# A helical minibinder on an OmpR/PhoB-type domain

The starting design is a 79-residue minibinder that lays three helices against its target, an OmpR/PhoB-type domain-containing protein from Erysipelotrichaceae. The structures are computed, so every effect on binding is a prediction.

Target sequence: MKLERKDTGDRYMNEEDKIIHVKMFSYFEMEIDGKTLSDETLHSNMLVKLIVYILCNRKAIISANDLCDVLWREDESDNPIGALKNLLYRLRTILKKTFGYNDFIKTLRGAYAWNNDVKVIIDAEEFESKYNEAKLLDDVNKKN

Starting binder sequence: MTAAEVLQELKEILFPGAPKEELGEAFSRLFEELKKIIEEEEKEGVKNNPLAILAIRQVRLVQRAWEDMKKLGLIKESQ

Co-folded model of the target and the binder:
């Protein structure tokens, strides 16, 4: 048994060859191996904001204060850090119930980060990347 | 790959398997849904609301792609 894993019934994302597929055009959906989590399943605009923001910024460490700033109006909450911890607990719970993993989002000192051990494909990012590729090809053809 | 071939792949990302004659309506519905998101999220008054920012970016990007696809005959005009 590896030192970093015990037989607790929990599964860890880096132990399987998987791809996370995300849709973000007009709605949110996340799919792994035929299992889905969507805005319908989340039933919470705040949870959708949270997961969308984290995924869009998954290549960076995100401060707890930055998360609070995009979720609530200034002065909306007396304890925004506490509310954020509760919201993250709810998100992690739903992610584990849906997909069986509890390591999607890492907690750091005063910050959070997406676990990038498994590849993520986001349709909106794929669309933008391919559109930019098309524009580059068109620009090259015009110069020739 | 040509620019037209790459743009053809973009429609499959948005509307997998949709026939060419249905793409105009599909784009119109997507634009309406994104604009509705912007309106609803902006009512909350949250500075830098990530859903509103994302939807605004998507409207602009999708609109540019839609116009380019029309110029290349990849989708039917919506008139």
């Amino acid at each position: 048994m590896k030192l970093e894993r015990k037989d607790t019934g929990d599964r860890y994302m880096n132990e399987e060859d998987k791809i996370i597929h995300v849709k973000m055009f007009s709605y949110f959906e996340m799919e792994i191996d035929g299992k889905t989590l969507s805005d319908e399943t989340l039933h919470s605009n705040m949870l959708v904001k949270l997961i969308v923001y984290i995924l869009c910024n998954r290549k960076a460490i995100i401060s707890a204060n930055d998360l609070c700033d995009v979720l609530w109006r200034e002065d909306e909450s007396d304890n925004p850090i506490g509310a954020l911890k509760n919201l993250l607990y709810r998100l992690r719970t739903i992610l584990k119930k849906t997909f069986g993993y509890n390591d999607f989002i890492k907690t750091l000192r005063g910050a959070y980060a997406w676990n990038n051990d498994v590849k993520v494909i986001i349709d909106a990012e794929e669309f933008e990347s391919k559109y930019n590729e098309a524009k580059l090809l068109d620009d090259v053809n015009k110069k020739n | 790959m040509t620019a037209a071939e790459v743009l053809q792949e973009l429609k499959e990302i948005l509307f997998p398997g949709a026939p060419k004659e249905e793409l105009g309506e599909a784009f119109s519905r997507l634009f309406e849904e994104l604009k509705k998101i912007i309106e609803e999220e902006e009512k909350e008054g949250v500075k830098n609301n990530p859903l509103a920012i994302l939807a605004i970016r998507q409207v602009r990007l999708v609109q540019r792609a839609w116009e380019d696809m029309k110029k290349l005959g990849l989708i039917k005009e919506s008139q």

Binder helices 1 and 3 share a target surface formed by Phe25, Phe127 and Tyr131. Helix 2 crosses the target's Ser26 and presents glutamates to its Lys49, while the following loop and the start of helix 3 cover its Val48, Val52 and Val70. Each trial alters the incumbent, the best design so far, and is compared with it.

## Helices 2 and 3

The first trial, I37Y+E41R+L61K+A65L, is predicted to be strongly deleterious. No reliable bound arrangement emerges. Binder Leu61 and Ala65 originally lie against the target's Phe127 and Tyr131, where charge or added bulk may fit poorly. Yet the binder's Ile37 contact with target Ser26 and its Glu41 salt bridge to target Lys49 are also at stake, so the cause is unresolved.

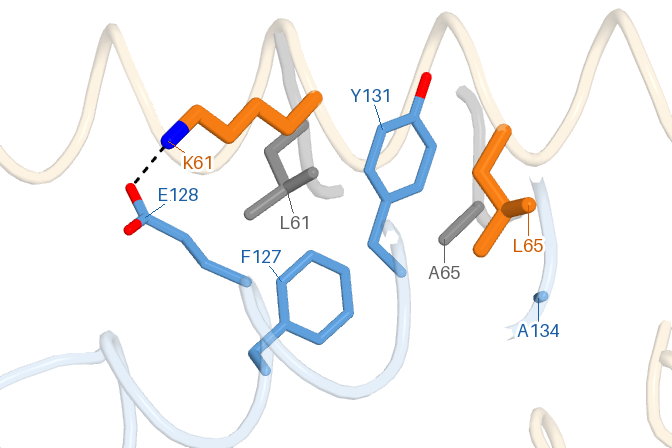
L61K and A65L near target Phe127, Glu128 and Tyr131, with old side chains gray, new ones orange and target residues blue. Dashes in these pictures mark polar contacts in a single prediction; the discussion ignores those that don't recur across predictions.

E44I is predicted to be neutral, and the incumbent stays. Binder Glu44 forms a salt bridge with target Lys49 and a backbone hydrogen bond with target Arg73, whereas isoleucine only grazes them. These polar links appear dispensable.

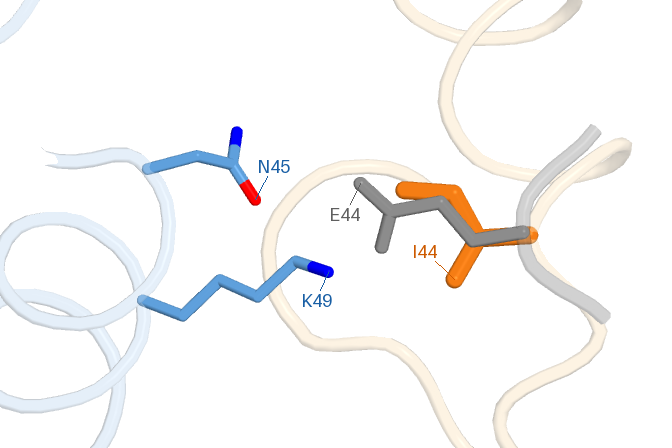
E44I beside target Asn45 and Lys49.

## Helix 1 along the target's aromatic surface

The prediction for I13V is deleterious. Binder Ile13 touches the target's Asp123, Glu126, Phe127 and Lys130, but valine keeps only Phe127. Isoleucine's extra carbon probably provides the reach to cover this patch.

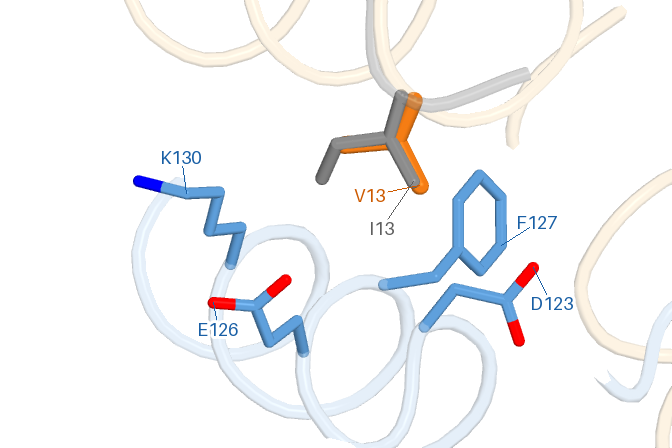
I13V with target Asp123, Glu126, Phe127 and Lys130.

A3M+L10F+L30Q+N49D is predicted to be markedly deleterious. Binder Met3 trades target Asp138 for Tyr131 and Lys135, and binder Asp49 gains a salt bridge to target Lys49. However, binder Phe10 retains only target Phe127, Gln30 leaves target Phe25, and the binder's Leu7 and Ile13 lose contacts. Bulkier side chains may displace helix 1, though no substitution is isolated.

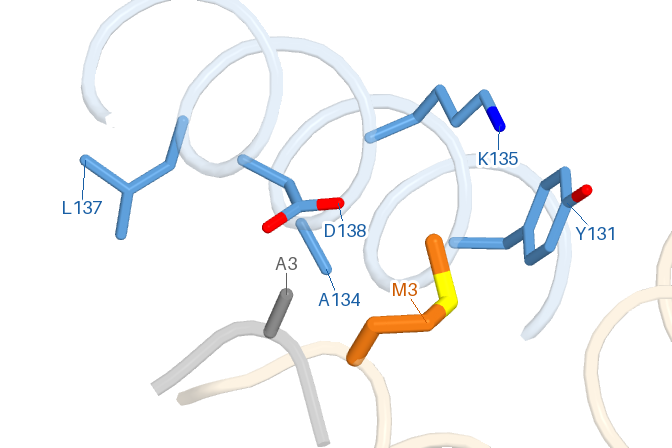
A3M near target Tyr131, Ala134, Lys135 and Asp138.

A strongly deleterious effect is also predicted for A3R+L10R+L54I+Q58S, which has no dependable docked structure. Arginine at binder position 10 would bring positive charge near target Lys130. Serine may also be too short to reproduce the hydrogen bond from binder Gln58 to the target's Met24 backbone. Neither explanation is tested separately.

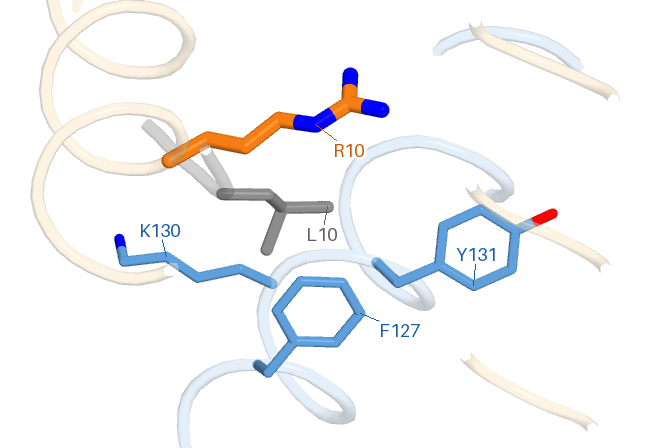
L10R, laid onto the earlier design's pose, with target Phe127, Lys130 and Tyr131.

## The ends of helix 3

D68P is predicted to be deleterious. Binder Asp68 hydrogen-bonds to target Tyr131 and pairs with target Lys135, while proline makes no lasting contact. The binder's Leu7 and Val62 also lose aromatic partners, perhaps because proline, lacking a backbone amide hydrogen, distorts the helix.

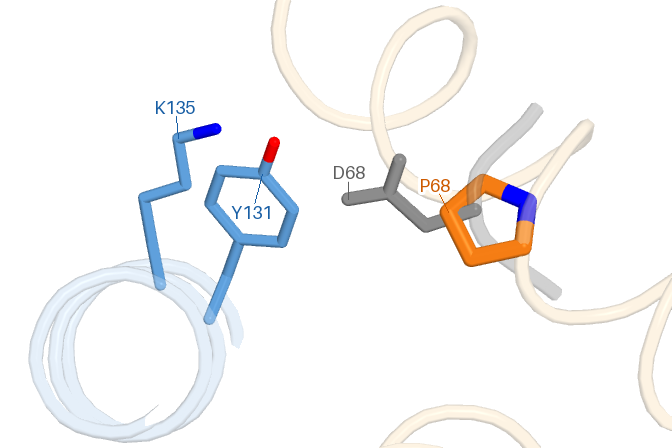
D68P beside target Tyr131 and Lys135.

L51G, though a single substitution, is predicted to be severely deleterious. Binder Leu51 nestles against the target's Val48, Lys49 and Val52, and with glycine the complex cannot be modeled with confidence. The leucine is probably a hydrophobic anchor, although glycine's flexibility may also weaken the helix.

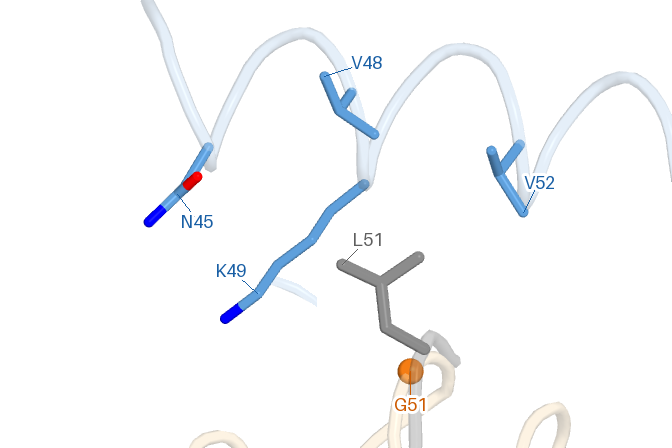
L51G against target Asn45, Val48, Lys49 and Val52.

## The seating of helix 1

M1P+A3V+L10A+N49D is predicted to be neutral and is not retained. Binder Pro1 only brushes the target, Val3 adds contacts with target Tyr131 and Lys135, and Asp49 pairs with target Lys49. Binder Ala10 touches only target Phe127, and binder Glu9 loses its salt bridge to target Lys130. Gains and losses may cancel.

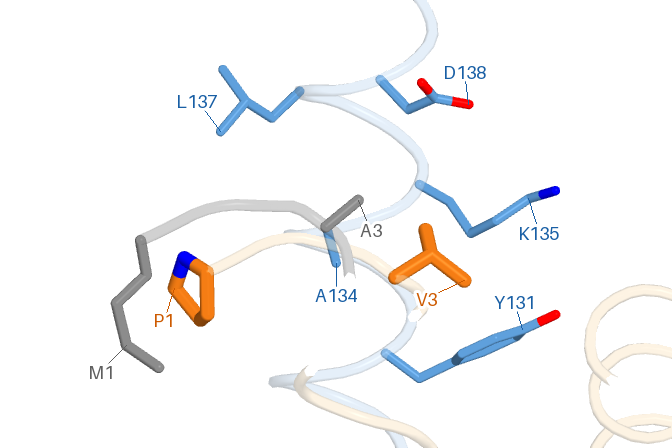
A3V and M1P near target Tyr131, Ala134, Leu137 and Asp138.

On its own, L10A is predicted to be beneficial and becomes the incumbent. Binder Leu10 contacts the target's Phe127, Lys130 and Tyr131, while alanine keeps just Phe127. The binder's Ile13 and Val62 also give up contacts, so contacts alone do not explain the gain. A smaller side chain may let the helix sit with less strain.

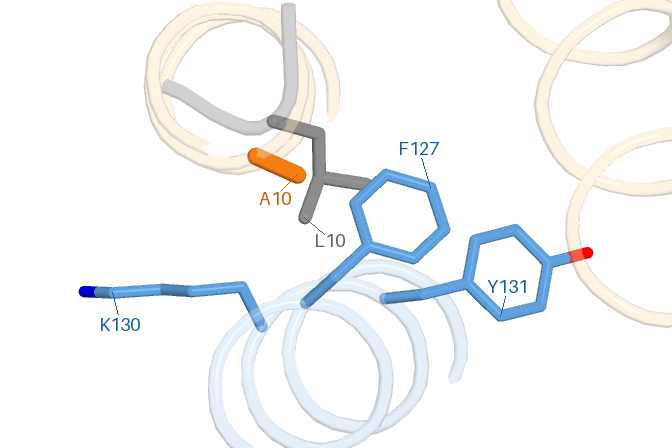
L10A facing target Phe127, Lys130 and Tyr131.

One helical turn along, L14A is predicted to be deleterious. Binder Leu14 spans the target's Phe25 and Phe127, but alanine reaches only Phe127, and binder Val62 also loses Phe25. Here trimming probably leaves a hydrophobic gap.

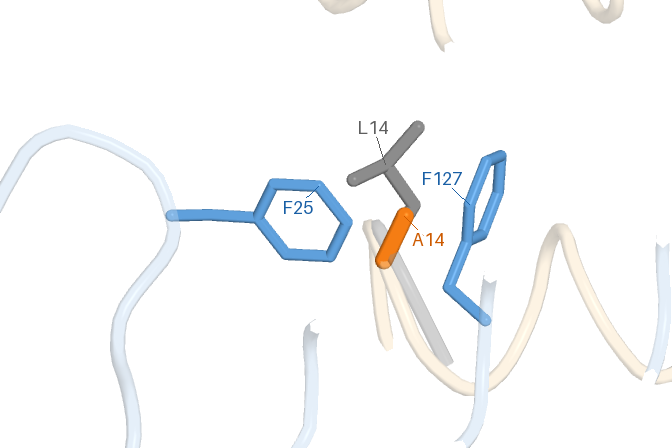
L14A with target Phe25 and Phe127.

For A3V alone, the predicted effect is deleterious. Binder Ala3 touches target Ala134, and valine extends to target Tyr131 and Lys135 as well. Meanwhile the binder's Val6 and Leu7 leave target Ala134 and gain aromatic contacts, suggesting that the helix shifts into a less favorable seat.

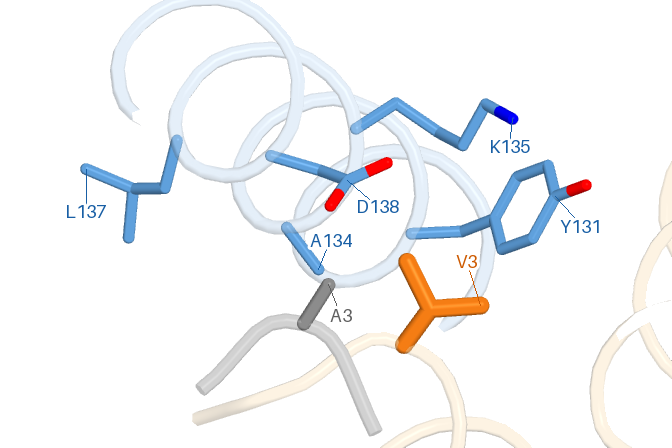
A3V among target Tyr131, Ala134, Lys135 and Asp138.

## The central hydrophobic patch and its polar rim

L14V+I37K+L54V+R64Q is predicted to be deleterious. Binder Val14 keeps both target phenylalanines, and Gln64 still rests on target Tyr131. However, the binder's Lys37 and Glu33 no longer pack against target Ser26, and its Val54 merely skims target Met24. This looser packing may account for the decline.

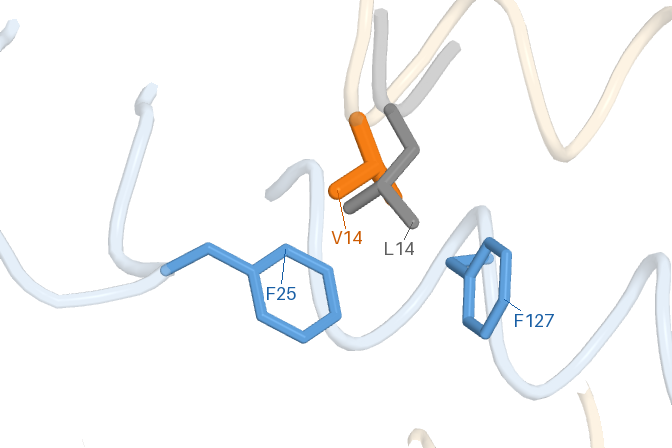
L14V with target Phe25 and Phe127.

Tested singly, E41R is predicted to be deleterious. Arginine preserves binder Glu41's hydrogen bond to target Asn45 but cannot form its salt bridge with target Lys49. Binder Leu30 also loses target Phe25, and binder Val46 loses target Val70 and Leu71. The acid may therefore help position helix 2 and the adjoining loop.

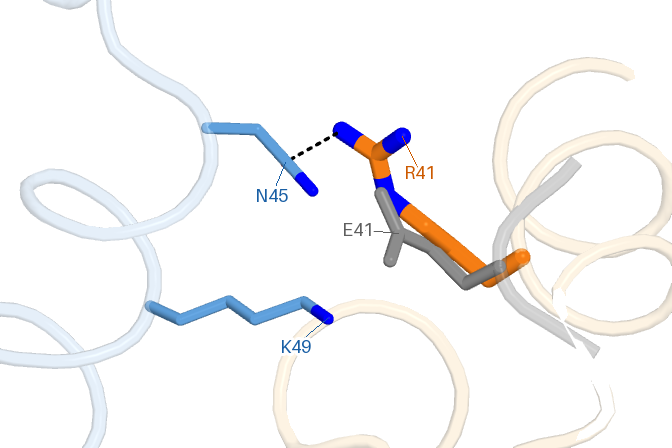
E41R beside target Asn45 and Lys49.

I13Y+L14F+L61N+R64K carries a strongly deleterious prediction, with no trustworthy binding geometry. The binder's Ile13, Leu14 and Leu61 all meet target Phe127 in the incumbent. Larger rings at 13 and 14 could crowd that site, and a polar amide at 61 could cover it poorly, but these effects cannot be separated.

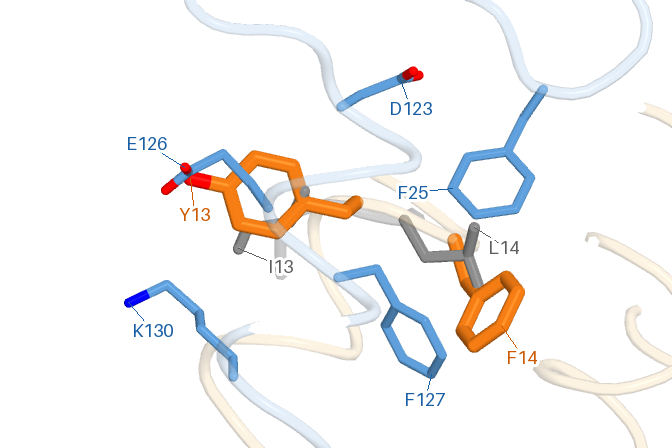
I13Y and L14F near target Phe25, Glu126, Phe127 and Lys130.

A10L+K47E+L61D+V62P is likewise predicted to be highly deleterious, and its placement is uncertain. It reverses the alanine substitution, puts an acid at binder position 61 near target Phe127 and Glu128, and introduces a helical proline where binder Val62 met target Phe25. Any of these could contribute.

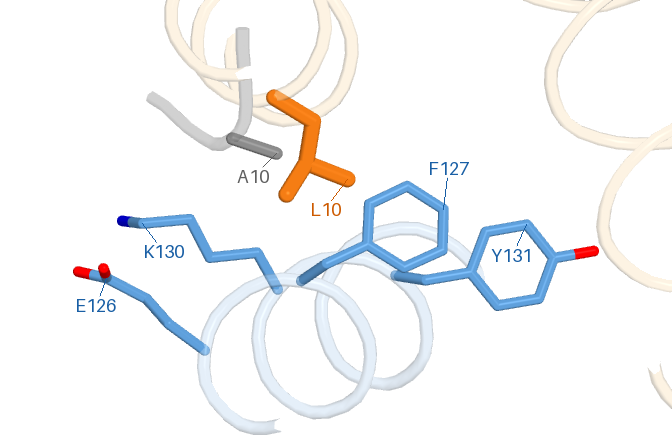
A10L facing target Phe127, Lys130 and Tyr131.

A3V+K11A+E44K+I53V is predicted to be beneficial, and all four substitutions are kept. Binder Val3 now moves from target Ala134 to Leu137 and Asp138, while the binder's Glu9 and Ala10 gain packing against target Lys130. Binder Lys44 exchanges the salt bridge for a hydrogen bond to target Asn45, despite the like charge of target Lys49 nearby. Binder positions 11 and 53 have no persistent target contact before or after. Since A3V alone was predicted to be deleterious, the gain appears to depend on its companions, though which ones is unresolved.

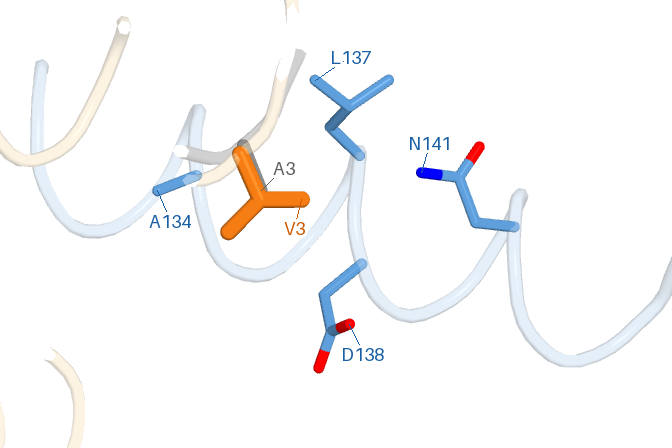
A3V near target Ala134, Leu137, Asp138 and Asn141.

## The interface as a whole

The best design carries A3V+L10A+K11A+E44K+I53V. Its modeled interface is confident, and it is predicted to be a large improvement on the start.

Final binder sequence: MTVAEVLQEAAEILFPGAPKEELGEAFSRLFEELKKIIEEEEKKGVKNNPLAVLAIRQVRLVQRAWEDMKKLGLIKESQ

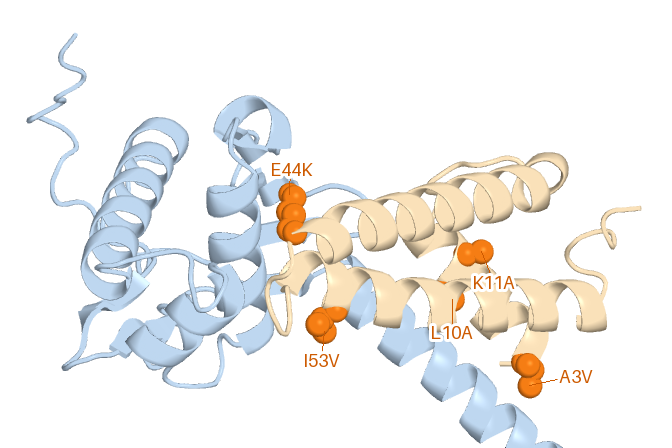
The final complex, with the target pale blue, the binder pale orange and side chains that differ from the start as orange spheres.

The predictions favor aliphatic side chains sized to their sites. On the binder, these are leucine at 51 against target Val48 and Val52, isoleucine at 13 and leucine at 14 around target Phe127, and a small alanine at 10. Binder Leu61 also seems worth keeping, although its polar replacements were tried only in combinations.

At the rim, the predictions favor binder Glu41 opposite target Lys49 and binder Asp68 opposite target Tyr131 and Lys135. Binder position 44 is more tolerant, and valine at 3 depends on context. They disfavor glycine at 51, proline at 68, arginine at 41 and shortening 13 to valine or 14 to alanine, and, less directly, added bulk or charge against the target's aromatic patch.